# Minibinder variants against Protein ApaG

Target, Protein ApaG: MTTLPYEAETEGVVVRVRPTFLDDESSPTEHRFMWAYRVEIENRGTRTLQLVTRHWRITDRDGRVQEVNGAGVVGQQPILPPGGRFEYTSGAPLSAPSGLMQGIYRMTDEQGGYLDARIPLFALDSPYDQRAPS

Starting minibinder: DENEIYFVRARIVATKKEVVDKLLKIIKGDPAFDLLSVKVKDAEGEDARPGAKLYVLLIKTKNKHLKKLLKILEDFKEENKDKMKMEVLVMEI

All structures and outcomes here are computed rather than measured, so read every effect on binding as a prediction.

1. Q: The binder's last residue, I93, rests against target W56, I58, V68 and P93, and its backbone hydrogen-bonds to target R54. Where does I93K stand relative to the reference (the best design so far, here the starting one)? A: Behind it in predicted binding. The variant cannot be placed on the target with confidence, probably because lysine brings a charge into a hydrophobic patch. I93 stays.

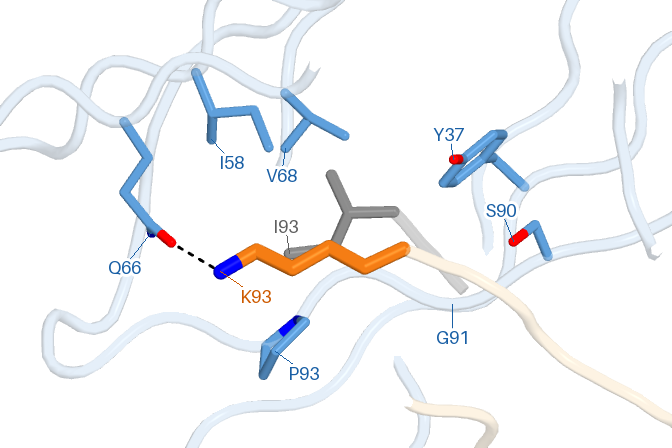
Binder mutation I93K near target I58, V68 and P93, with the old side chain gray, the new one orange and target residues blue. The close-ups each come from a single predicted structure, whose polar contacts are dashed; the text goes by what most predictions agree on, which may be fewer bonds.

2. Q: Binder loop residue E92 forms a salt bridge with target R54 and a hydrogen bond to the backbone of target V74, while its own backbone bonds to target Y37 and S90. How does E92Q affect the bound state? A: It is predicted to be greatly stabilised, and this variant becomes the reference. Glutamine gives up the salt bridge, keeps the hydrogen bonds and lies against V74 as well as R54. Elsewhere, binder I93 gains target A92 and binder L58 loses target R32. A neutral amide may be easier to bury here than a charged carboxylate.

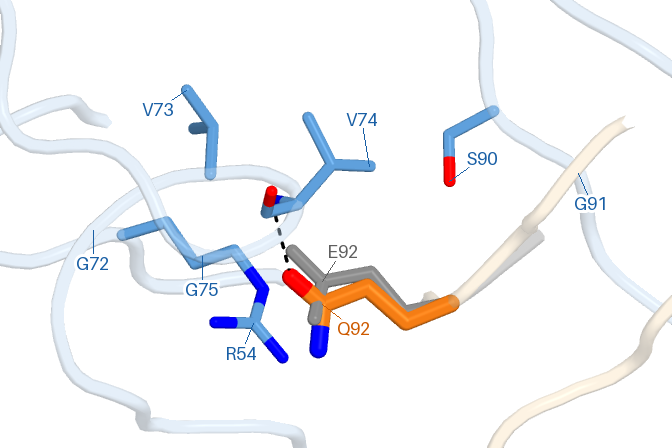
Binder mutation E92Q with target R54, V74 and S90.

3. Q: F7, on the binder's first strand, sits against target M34 and P93. Is F7W likely to hurt the interaction? A: No, it is predicted to help, and the mutation is carried forward. Tryptophan meets the same residues, and binder L58 regains target R32. The larger ring plausibly covers this nonpolar surface more fully.

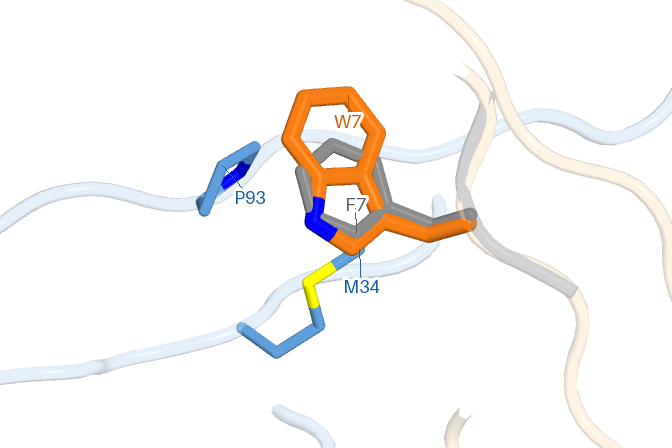
Binder mutation F7W with target M34 and P93.

4. Q: Y6, also on the binder's first strand, only grazes target V74 and G75. Is Y6M better, worse or a tie? A: Worse, by prediction, so Y6 stays. Methionine makes no lasting target contact, and binder Q92 loses its packing against V74. The tyrosine ring may help hold that part of the interface in position.

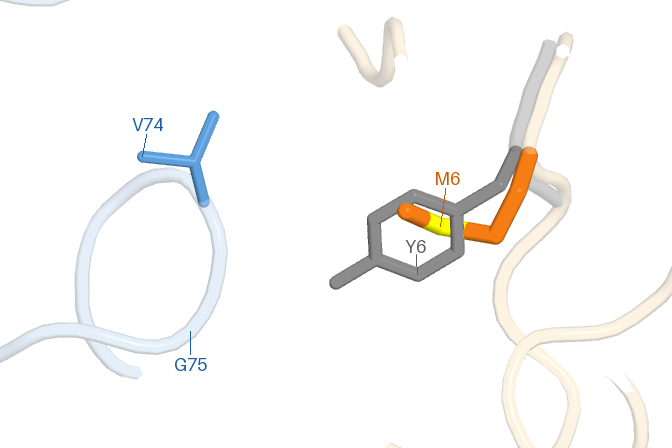
Binder mutation Y6M with target V74 and G75.

5. Q: L58, on the binder's third strand, lies against target E25 and R32. Does L58Q make a stronger or a weaker binder than the reference? A: A far weaker one is predicted, and L58 is retained. No reliable bound arrangement emerges. Although E25 and R32 have charged tips, leucine probably fits against their carbon stems, where a polar amide would be poorly suited.

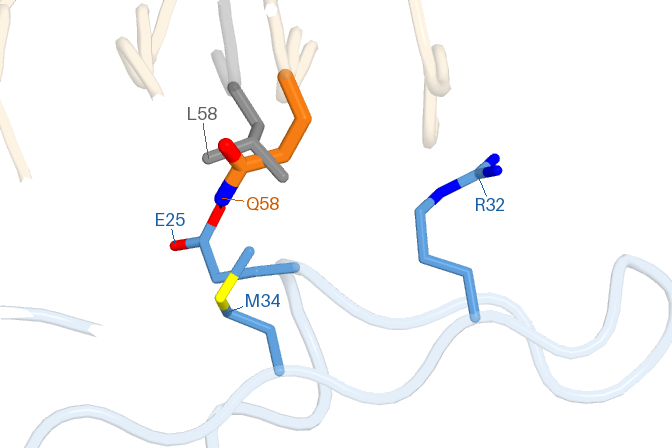
Binder mutation L58Q with target E25, R32 and M34.

6. Q: Binder Q92 nestles against target R54 and V74, hydrogen-bonding to the V74 backbone and, in this comparison, to R54. Where does Q92L stand? A: Behind the reference in predicted binding, so Q92 remains. Leucine keeps the backbone bonds to target Y37 and S90 and still touches R54, but loses the other hydrogen bonds and the V74 packing. This suggests that removing the original charge is only part of glutamine's advantage.

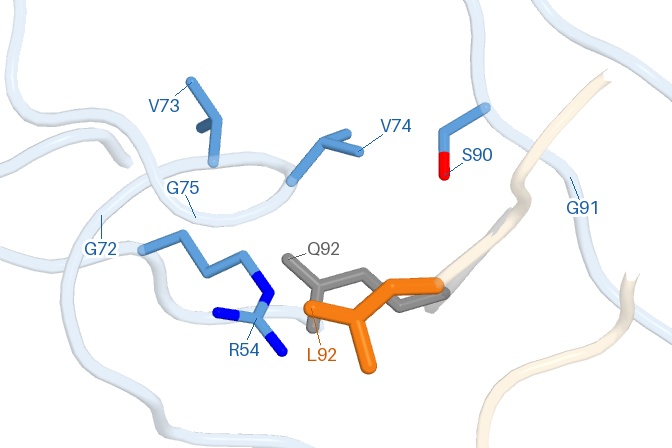
Binder mutation Q92L with target R54, V74 and S90.

7. Q: R9, on the binder's first strand, leans on target E25 and forms a salt bridge with it. What does R9S do to the bound state? A: It is predicted to stabilise it, giving a new reference. Serine touches and hydrogen-bonds to E25, binder R11 gains salt bridges with target D24 and E25, and binder L58 reaches target M34. The shorter side chain may make room for R11 to engage the acidic pair.

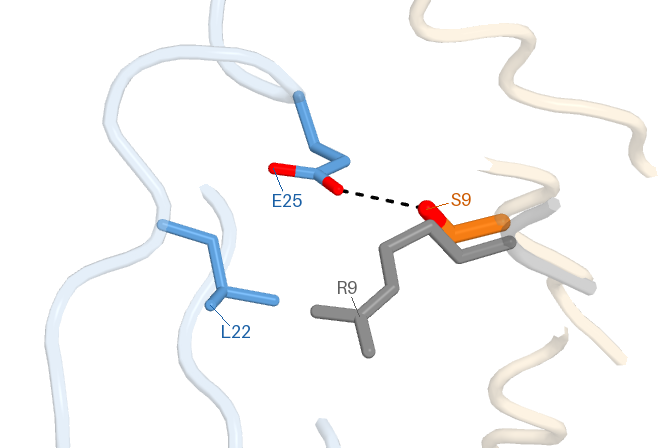
Binder mutation R9S with target L22 and E25.

8. Q: Binder Q92 still contacts target R54 and V74, with its backbone bonded to target Y37 and S90. Is Q92Y likely to hurt the interaction? A: Yes, it is expected to, and the reference stands. Tyrosine keeps these contacts, including the hydrogen bond to the V74 backbone, and the backbone of binder I93 gains a bond to target W56. The contacts do not explain the decline.

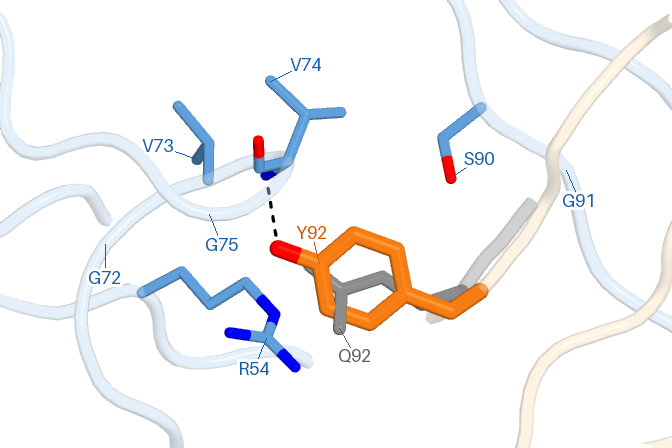
Binder mutation Q92Y with target R54, V74 and S90.

9. Q: V56, on the binder's third strand, touches target D24 and E25. Which tag fits V56N: better, worse or tie? A: The prediction is worse, so V56 is kept. Asparagine touches both residues and adds a hydrogen bond to E25, but binder L58 loses target M34. The new bond may not repay the cost of taking an amide out of water, and valine generally suits a strand better.

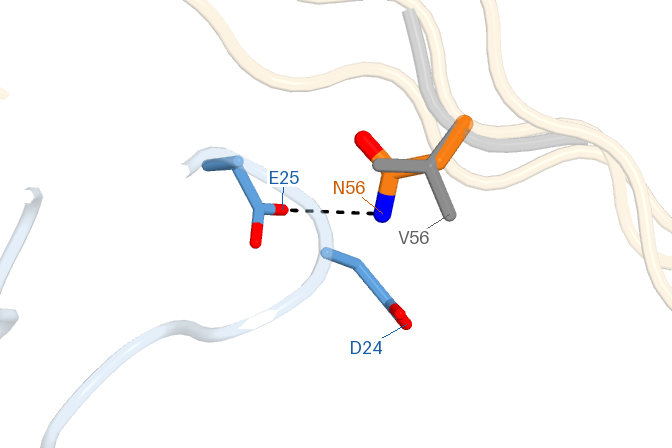
Binder mutation V56N with target D24 and E25.

10. Q: E87, on the binder's fourth strand, has no persistent contact with the target. Is the E87K variant a stronger binder or a weaker one? A: Neither; predicted binding is about the same, and the mutation is not adopted. Lysine also stays clear of the target, which probably explains why reversing the charge matters so little.

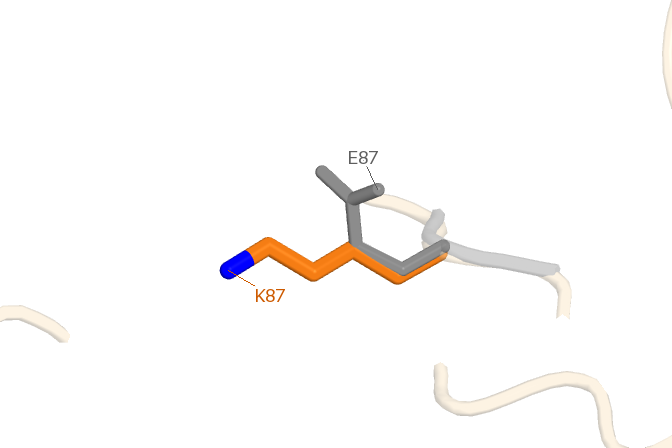
Binder mutation E87K, with no target residue near enough to draw.

11. Q: L54, on the binder's third strand, just brushes target D24. Where does L54H stand? A: Roughly level with the reference in predicted binding, so L54 stays. Histidine makes no stable target contact, and binder R11 loses its salt bridge to D24. That particular bridge therefore seems dispensable.

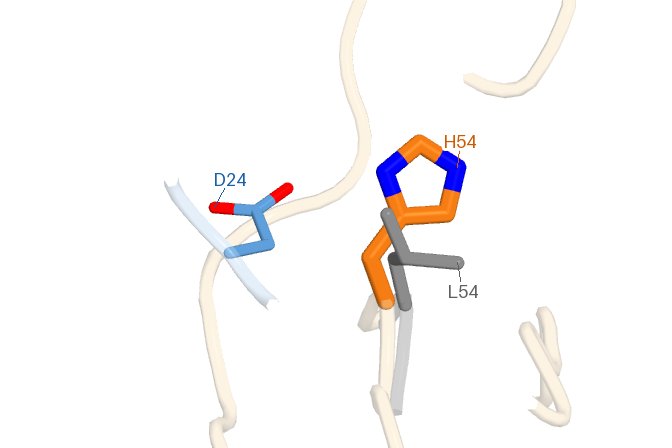
Binder mutation L54H with target D24.

12. Q: Binder L58 now sits against target M34 as well as E25 and R32. How does L58K affect the bound state? A: It is predicted to be strongly destabilised, and the reference is unchanged. The variant has no dependable placement on the target. Lysine could in principle pair with E25, but burying a charge beside M34 and R32 likely costs much more.

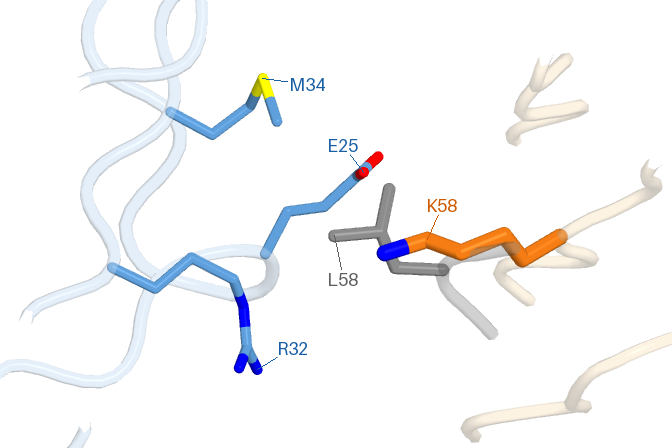
Binder mutation L58K with target E25, R32 and M34.

13. Q: Binder W7 covers target M34 and P93. Is W7L likely to hurt the interaction? A: Yes, the predicted loss is large, and W7 is retained. Leucine still touches both, but binder L58, M91 and Q92 lose their packing against target M34, L22 and V74, respectively. With tryptophan also ahead of phenylalanine, a broad aromatic ring appears to support the surrounding interface.

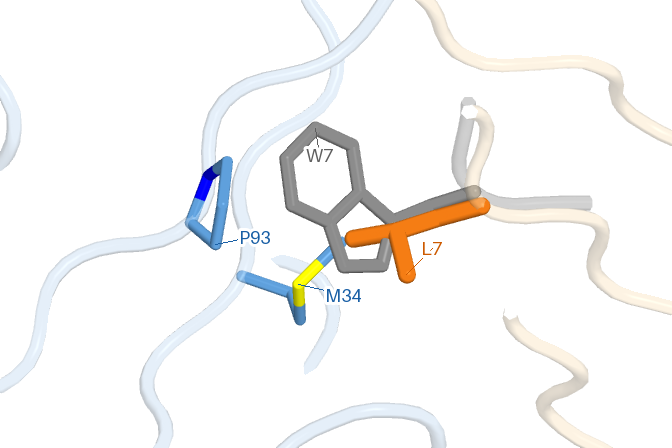
Binder mutation W7L with target M34 and P93.

14. Q: L36, on the binder's second strand, rests on target R32. Is L36D better, worse or a tie? A: Worse, as computed, so L36 remains. Aspartate only skims target E30 and R32, forming no salt bridge, and binder L58 loses target M34. Nonpolar contact with the arginine seems more useful than an opposite charge, which E30 may also repel.

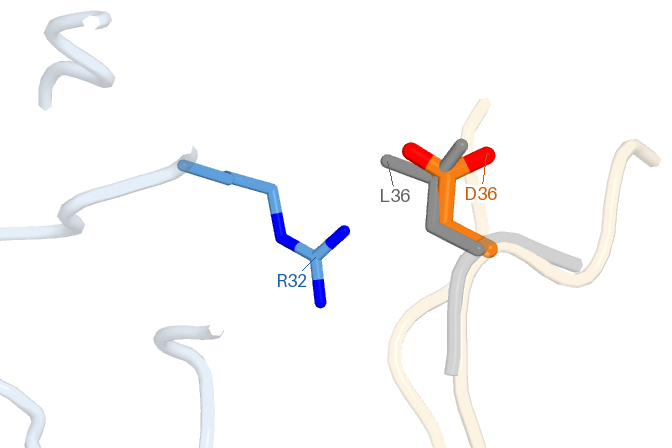
Binder mutation L36D with target R32.

15. Q: Binder L58 contacts target E25, R32 and M34. Does L58E give a stronger binder or a weaker one? A: A much weaker one is predicted, and the mutation is dropped. Glutamate keeps only the E25 contact, putting like charges together, although binder I93 gains a backbone-to-backbone hydrogen bond with target G91. Repulsion may contribute, but neutral, positive and negative replacements all fare badly, so the likely common cause is the loss of leucine's hydrophobic fit.

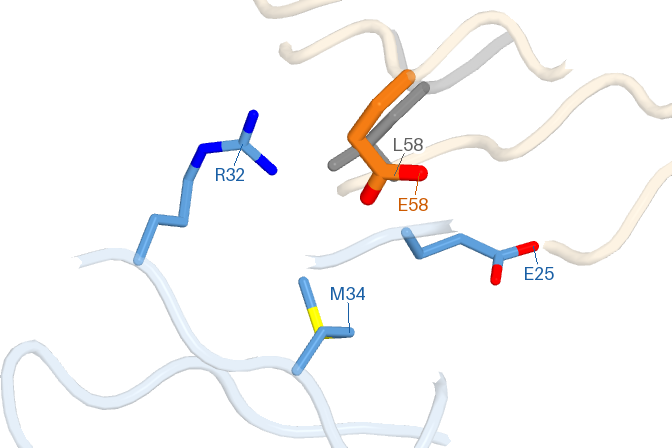
Binder mutation L58E with target E25, R32 and M34.

16. Q: T61, on the binder's third strand, makes no consistent target contact. Where does T61V stand? A: About level with the reference in predicted binding, and T61 stays. The similarly shaped valine does not engage the target either, so the hydroxyl appears unimportant to the interface.

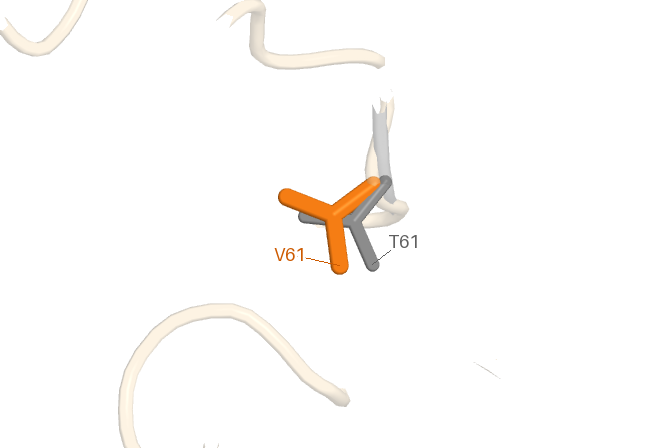
Binder mutation T61V, with no target residue near enough to draw.

17. Q: Binder L54 lies in glancing contact with target D24. What does L54M do to the bound state? A: It is predicted to leave it essentially unaltered, and the reference holds. Methionine, like histidine, finds no lasting target contact, suggesting that this position is peripheral.

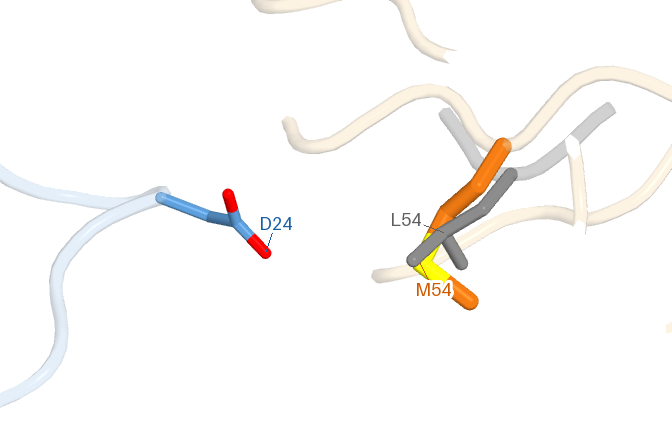
Binder mutation L54M with target D24.

The best design overall carries F7W, R9S and E92Q. Its interface is modelled with confidence, and it is predicted to bind far better than the starting design.

Final minibinder: DENEIYWVSARIVATKKEVVDKLLKIIKGDPAFDLLSVKVKDAEGEDARPGAKLYVLLIKTKNKHLKKLLKILEDFKEENKDKMKMEVLVMQI

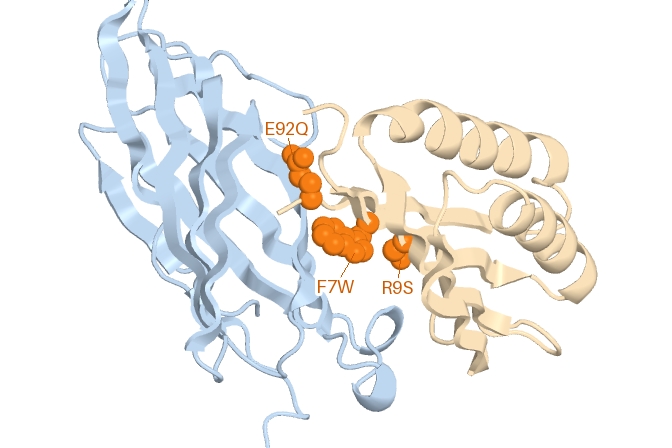
The whole final complex, with the target pale blue, the binder pale orange and the side chains that differ from the start as orange spheres.

Against ApaG, the predictions favor hydrophobic side chains at the heart of the interface: a large aromatic at binder position 7 over target M34 and P93, leucine at 58 against target E25, R32 and M34, and isoleucine at 93 against target W56, I58 and V68. Binder L89 and M91 add packing along target T89 to G91, though no variant tests them. At binder position 92, whose backbone bonds to target Y37 and S90, glutamine is preferred to glutamate, leucine or tyrosine.

Around target D24 and E25, the predictions favor a small polar residue at binder position 9, with binder R11 and K41 supplying salt bridges and V56 providing nonpolar contact. They also favor keeping binder Y6 and L36, while positions 54, 61 and 87 tolerate the mutations tried. The changes to avoid are shrinking binder W7 and putting polar or charged side chains at binder positions 36, 56, 58 or 93, even where a nearby target charge seems to offer a partner.